Student: The target is the MABP domain of mouse DENN domain-containing protein 4B.

Target sequence: AEPITDVAVIARALGEEVPQGYTCIQTSAGGHPLELSAGLLGGTQPVICYRRGRDKPPLVELGVLYEGKERPKLGFQVLDTTPYSHSANLAPPGPGHPRTYLMYRRAAEGAGLHALGITDLCLVLPSKGEGTPHTYCRLPRNLNPGMWGPAVYLCYKVGL

Starting minibinder: GYVFEFPDDPNYKVDVDELVDATRKVLRYVREHGDAEMAKRAYAGVKAYYEYYKHKMSEEERRRVRELLEEIRRVIAEQ

Structure prediction before any mutation:
Amino acid sequence: AEPITDVAVIARALGEEVPQGYTCIQTSAGGHPLELSAGLLGGTQPVICYRRGRDKPPLVELGVLYEGKERPKLGFQVLDTTPYSHSANLAPPGPGHPRTYLMYRRAAEGAGLHALGITDLCLVLPSKGEGTPHTYCRLPRNLNPGMWGPAVYLCYKVGL
Amino acid sequence: GYVFEFPDDPNYKVDVDELVDATRKVLRYVREHGDAEMAKRAYAGVKAYYEYYKHKMSEEERRRVRELLEEIRRVIAEQ
């Protein structure tokens, strides 16, 4: 499959549309609806979207940043705003949890056609019995670290 | 087990009104949809938050959070 070259977050509650060429993750790997910023608490309803292509270096690493807990590693870009310049915070509003952002690292310029890259993304809900799909890796950090709503984990697949 | 992350900022100011408000919205959802796991996570989370931040709470605020924990427990029992 084509590698993933771009990732974005959009805030559906703010009327943000899927960027051209992107696919949004609207259901978990098991087909359950997703609630990343727990819409039941009046959040922005963030949705993770991605684009595949061969026109630029692929993403090679993903991470989850909890604001105030650490700084991103060198080479990572923090996805803290949507394409429409609103907050890309994945965490619901309310007390007691850090703001939560995706971060990514892109393959080095000139890495060539044979560089390993991320080729697929999905989200899993442990509360619905979903585990990491075969051939995927799960990022260790919960995308919904607060007290409300289900835990959500991002999984990725690496390929050539 | 559940894993929670709390702010490490020493200047973080607890907001018990917001905690109660948010928790009660979740409990309303649980009663309407029968999602016992969401209530159990809320109990574990509020309890962890209380233990982590009770030193920053007044006696009245601590009492309010303990009452909230009992409220969550009652909702769990209803499921």
């Amino acid at each position: 499959a084509e590698p993933i070259t771009d990732v974005a977050v959009i805030a559906r509650a703010l009327g943000e549309e899927v960027p051209q060429g992107y696919t949004c993750i609207q259901t978990s790997a098991g087909g359950h609806p997703l609630e990343l910023s727990a819409g039941l608490l009046g959040g922005t309803q963030p949705v993770i979207c991605y684009r595949r292509g061969r026109d630029k270096p692929p993403l090679v690493e993903l991470g989850v940043l909890y604001e105030g807990k650490e700084r991103p590693k060198l080479g990572f870009q923090v996805l803290d705003t949507t394409p429409y310049s609103h907050s890309a915070n994945l965490a619901p509003p309310g007390p007691g949890h850090p703001r939560t952002y995706l971060m990514y690292r892109r393959a080095a310029e000139g890495a060539g056609l044979h560089a390993l890259g991320i080729t697929d993304l999905c989200l899993v809900l442990p509360s619905k019995g979903e585990g990491t799909p075969h051939t995927y890796c799960r990022l260790p950090r919960n995308l919904n670290p607060g007290m409300w709503g289900p835990a959500v984990y991002l999984c990725y697949k690496v390929g050539l | 087990g559940y894993v929670f992350e709390f702010p490490d900022d020493p200047n973080y100011k607890v907001d018990v009104d917001e905690l109660v408000d948010a928790t009660r919205k979740v409990l309303r959802y649980v009663r309407e949809h029968g999602d016992a796991e969401m209530a159990k996570r809320a109990y574990a989370g509020v309890k962890a938050y209380y233990e982590y931040y009770k030193h920053k709470m007044s006696e009245e605020e601590r009492r309010r959070v303990r009452e909230l924990l009992e409220e969550i427990r009652r909702v769990i029992a209803e499921q």

Tutor: All structures and binding outcomes here are computed predictions, not measurements.

Student: What does Val26Ile/Gly45Tyr do to the binder?

Tutor: It ranks better and becomes the reference for further replacements. Gly45, in helix 2, only grazes target Met147, whereas tyrosine lies against Gly146 and Met147 and hydrogen-bonds to the target backbone at Pro95 and His97. In helix 1, Ile26 keeps valine's contact with target Trp148 and adds Met147. Both plausibly fill spare room, so neither gets sole credit.

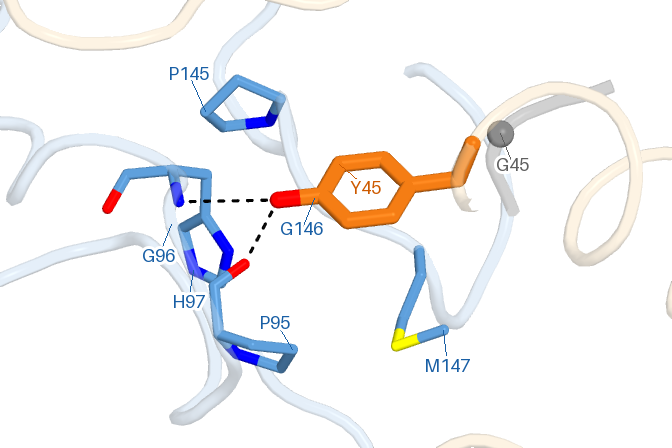
Gly45Tyr, with the old residue gray, the new orange, and target residues including Pro95, His97 and Met147 blue. In every panel, a dashed line is a polar contact in that particular model; some don't hold up in repeat predictions, and the text doesn't count them.

Student: And Pro7Glu/Leu19Val?

Tutor: The prediction is essentially unchanged, so the reference stays. Glu7, in the binder's opening loop, gains a backbone hydrogen bond with target Gly96, while binder Phe6 loses touch with that glycine. In helix 1, Val19 meets target Pro95 as leucine does. Gains and losses may cancel.

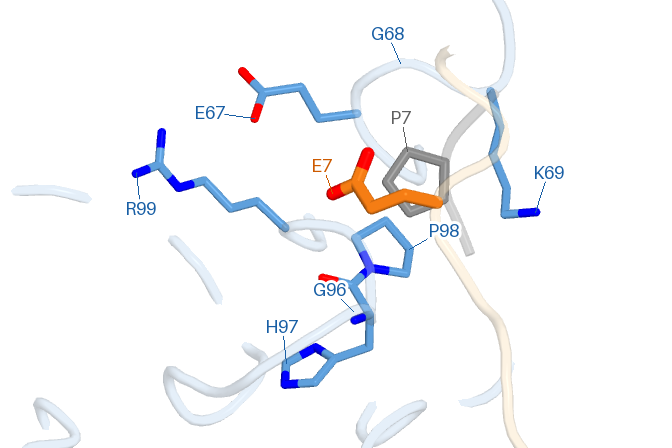
Pro7Glu with target Gly96, His97 and Pro98.

Student: How about Phe4Ile/Arg41Tyr?

Tutor: This mutant is far less likely to bind, by the model, and cannot be placed reliably. Loop residue Phe4 has little contact to lose, but Arg41, in helix 2, hydrogen-bonds to the target backbone at Asn144, Gly146 and Gly149. Tyrosine lacks arginine's spread of donors, which is the likelier problem.

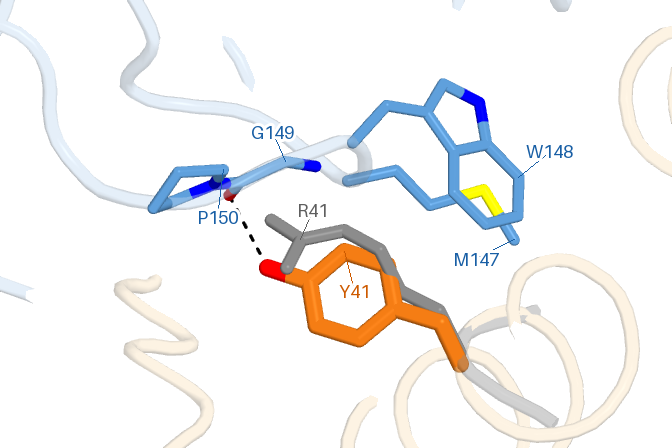
Arg41Tyr, binders superimposed, with target Met147, Trp148 and Gly149.

Student: What happens with Ile26Leu/Arg41Lys?

Tutor: It ranks worse. Leu26 retains contact with target Met147 and Trp148, but Lys41 keeps only the hydrogen bond to target Gly149. Positive charge alone seems a poor substitute for arginine's broad guanidinium group, although leucine may contribute to the decline.

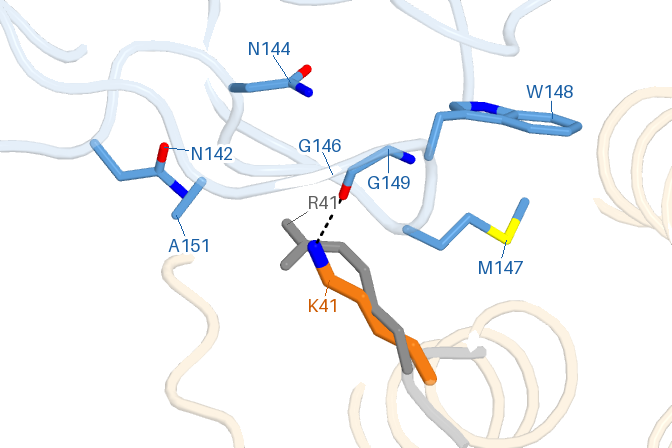
Arg41Lys with target Asn144, Gly146 and Gly149.

Student: And Arg41Ile/Tyr49Met?

Tutor: The predicted effect is strongly negative, with no dependable binding mode. Isoleucine's side chain cannot form arginine's hydrogen bonds, and helix 2 also loses the Tyr49 ring that rests on target Pro95 and Gly96. Either loss could matter.

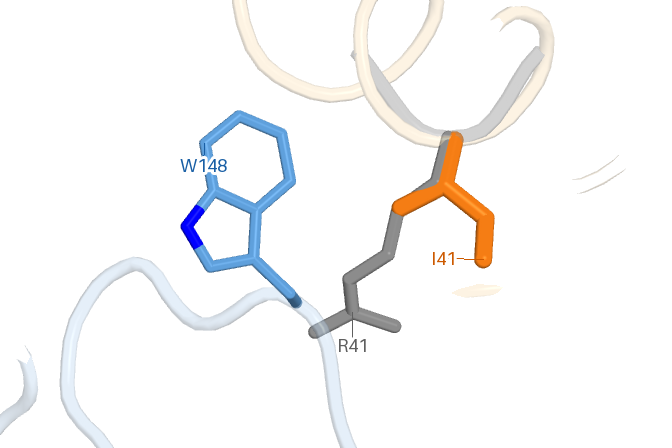
Arg41Ile, binders superimposed, with target Trp148.

Student: What about Gly1Asp/Leu19Phe?

Tutor: That pair is expected to reduce affinity. The binder's first residue makes no lasting contact either way. Phe19 keeps target Pro95 and reaches Met147, while binder Glu18 loses Pro95 and the loop's contacts shift. The ring may crowd its neighbours, but the contacts give no clear explanation.

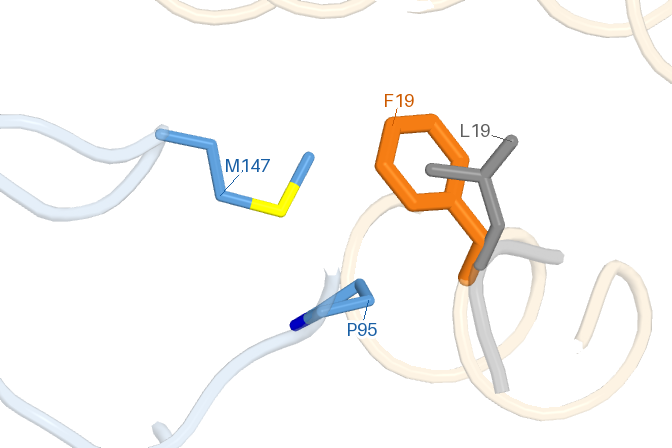
Leu19Phe with target Pro95 and Met147.

Student: How does Tyr2Phe/Val3Gly fare?

Tutor: It comes out slightly ahead in the prediction and is the new reference. In the loop, Tyr2 has no stable partner, while Phe2 brushes target Asn142 and Ala151. Gly3 turns valine's faint contact with Asn142 into a hydrogen bond from its own backbone, perhaps because glycine's flexibility lets the chain settle closer.

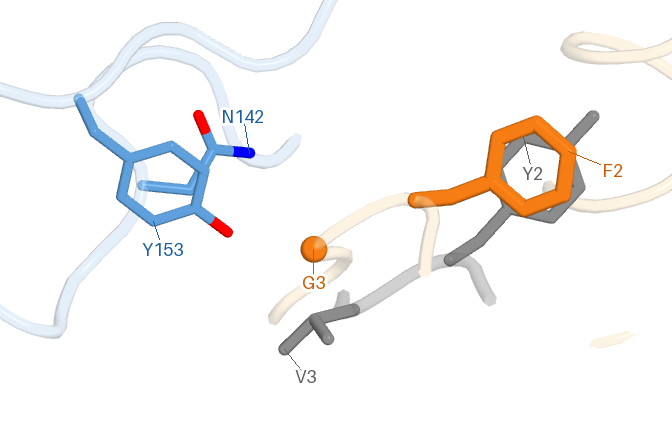
Tyr2Phe/Val3Gly with target Asn142 and Tyr153.

Student: And Glu5Ser/Arg41Ile?

Tutor: It ranks far worse, and its placement is uncertain. Loop residue Glu5 lies against target Tyr66 and Pro98 and forms a salt bridge with Lys69, which short, neutral serine cannot reproduce. Arginine's hydrogen bonds go too, so serine's own cost is unknown.

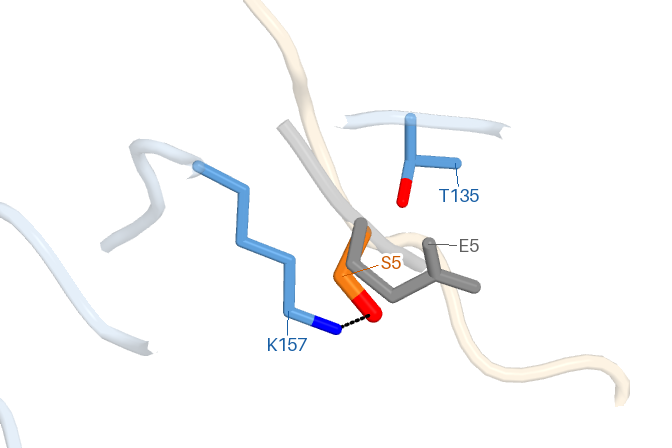
Glu5Ser, binders superimposed, with target Thr135 and Lys157.

Student: What does Phe6Glu/Ala22Val give?

Tutor: A large negative predicted effect, without a trustworthy complex. In the reference, Phe6 touches target Gly96 and bonds through its backbone to Lys69, while Ala22, in helix 1, sits against target Pro95. More charge could unsettle an already acidic loop, or branched valine could fit the helix poorly.

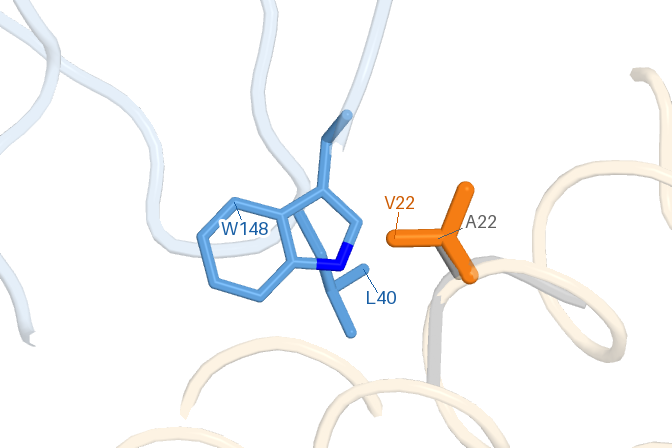
Ala22Val, binders superimposed, with target Leu40 and Trp148.

Student: And Gly3Val/Pro7Thr?

Tutor: By the model, it is much less likely to bind, and no convincing arrangement emerges. The reference has Gly3 bonded to target Asn142 and Pro7 against target His97 and Pro98. Changing both may reshape the loop, but earlier designs tolerate Val3, so the size of the drop is unexplained.

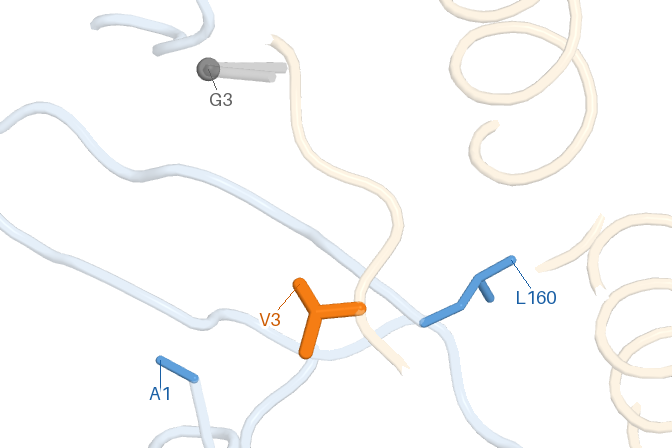
Gly3Val, binders superimposed, with target Ala1 and Leu160.

Student: How about Glu18Asp/Met38Glu?

Tutor: This is expected to enhance affinity, and both replacements carry forward. Asp18, in helix 1, has less contact with target Pro95 than glutamate does, and Glu38, in helix 2, leans on target Trp148 as methionine does. Elsewhere, binder Asp8 gains a backbone hydrogen bond with target Gly68, and Arg41 meets target Met147, so the benefit may be indirect.

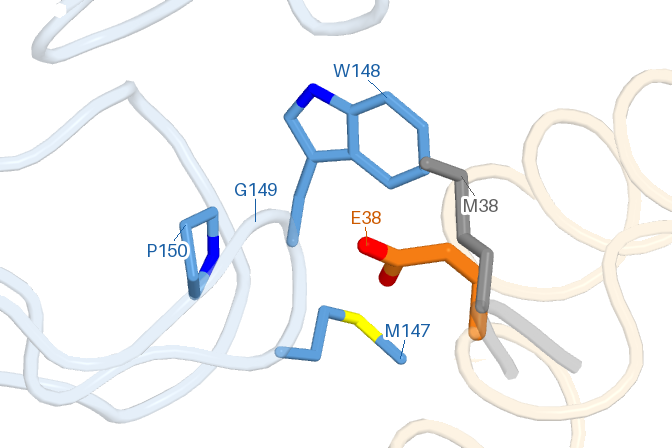
Met38Glu with target Met147, Trp148 and Gly149.

Student: What happens with Tyr29Leu/Glu38Tyr?

Tutor: It comes out far behind in the prediction, with no credible docking. Tyr29, in helix 1, covers target Leu40 and Trp148, and Glu38 also touches that tryptophan. Leucine may cover too little, or the new tyrosine may be too bulky.

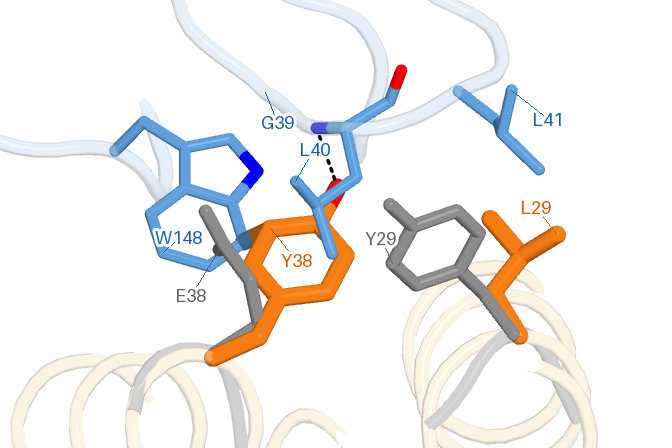
Tyr29Leu/Glu38Tyr, binders superimposed, with target Leu40 and Trp148.

Student: And Asp18Glu/Tyr53Phe?

Tutor: It ranks slightly better and takes over as the reference. The restored, longer glutamate reaches target Pro95 again, while position 53, in helix 2, only skims target Gly96 with either ring. Binder Tyr12 gains a hydrogen bond to that glycine's backbone, but other loop contacts lapse, possibly limiting the gain.

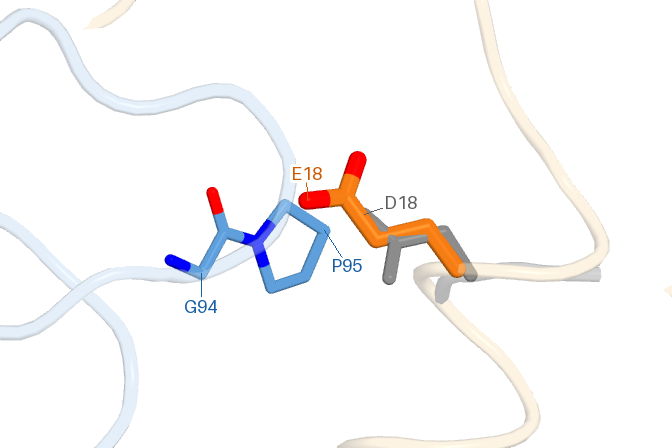
Asp18Glu with target Gly94 and Pro95.

Student: What about Glu5Asp/Glu38Met?

Tutor: That is expected to reduce affinity sharply. The binder is modelled in a different position: Asp5 pairs with target Lys157 instead of Lys69, and Met38 meets target Val60, Ala115 and Leu116 instead of Trp148. Since Met38 suits the original site in earlier designs, aspartate's shorter reach is the stronger suspect.

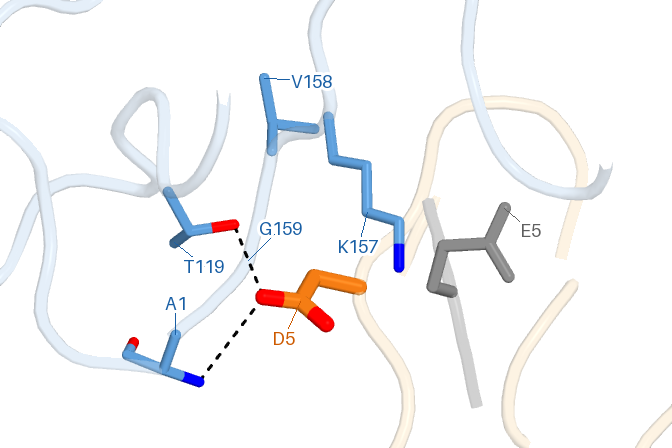
Glu5Asp, binders superimposed, with target Thr119 and Lys157.

Student: How does Pro7Thr/Ala77Glu do?

Tutor: The predicted effect is positive, making this the reference. Pro7 hardly reaches target Gly96, whereas Thr7 bonds with it backbone to backbone, plausibly using the amide hydrogen proline lacks. Position 77, in helix 3, has no steady contact before or after. Yet Glu7 makes that bond without a net gain, and Thr7 fares badly alongside Val3, so context or Glu77 may matter.

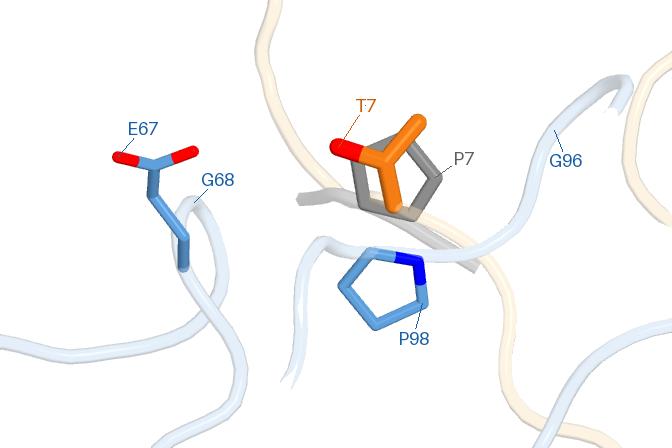
Pro7Thr with target Gly68, Gly96 and Pro98.

Student: And Thr7Gln/Tyr45Gln?

Tutor: It ranks far worse, with no reliable fit. Gln7 could in principle keep threonine's backbone bond to target Gly96. That points toward the loss of Tyr45, which spans the target loops carrying Pro95 and Met147, though this mutant does not isolate it.

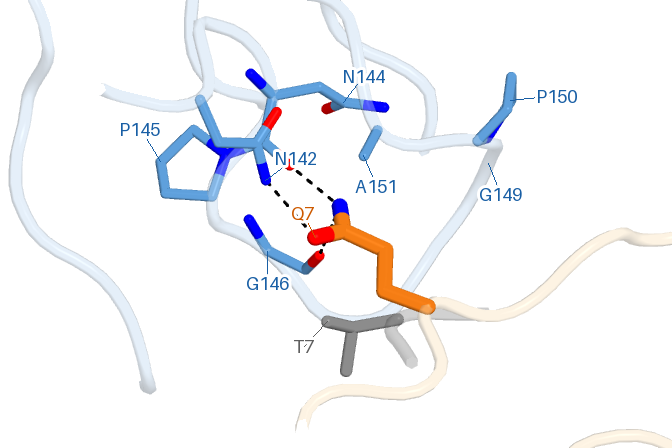
Thr7Gln, binders superimposed, with target Asn142, Pro145 and Gly146.

Student: Which design is best overall?

Tutor: The one carrying Tyr2Phe/Val3Gly/Pro7Thr/Val26Ile/Met38Glu/Gly45Tyr/Tyr53Phe/Ala77Glu. It ranks far better than the start, with a confidently predicted interface.

Its sequence: GFGFEFTDDPNYKVDVDELVDATRKILRYVREHGDAEEAKRAYAYVKAYYEYFKHKMSEEERRRVRELLEEIRRVIEEQ

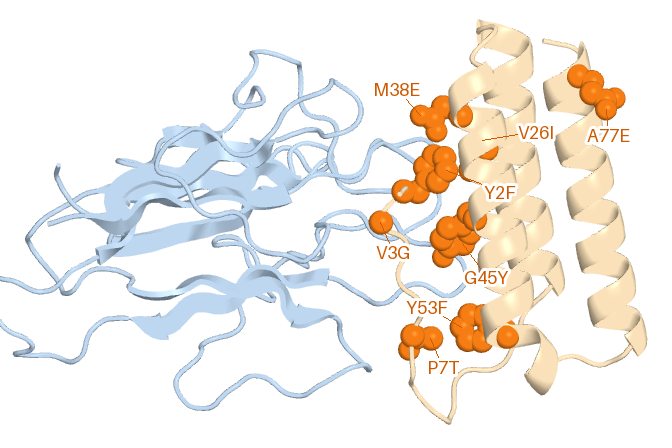
The final complex, target pale blue and binder pale orange, with side chains that differ from the start as orange spheres.

Student: So what does this target want from a binder?

Tutor: The predictions favor hydrogen bonds to the exposed backbone of its loops, surrounded by nonpolar contact. Helix 2 supplies Arg41, which in the best design bonds to target Gly146, Met147 and Gly149, and Tyr45, which bridges to target Pro95 and His97. Around them, hydrophobic Ile26 and aromatic Tyr29 cover target Trp148, while Glu18, Leu19, small Ala22 and Tyr49 surround target Pro95.

In the binder's loop, they favor flexible Gly3, a long acidic side chain at position 5 for target Lys69, and a backbone at position 7 that can bond with target Gly96. They argue against replacing Arg41, even with lysine, shortening Glu5, or removing the rings at binder positions 6, 29, 45 and 49. Because the replacements all come in pairs, each preference for a single position remains an inference.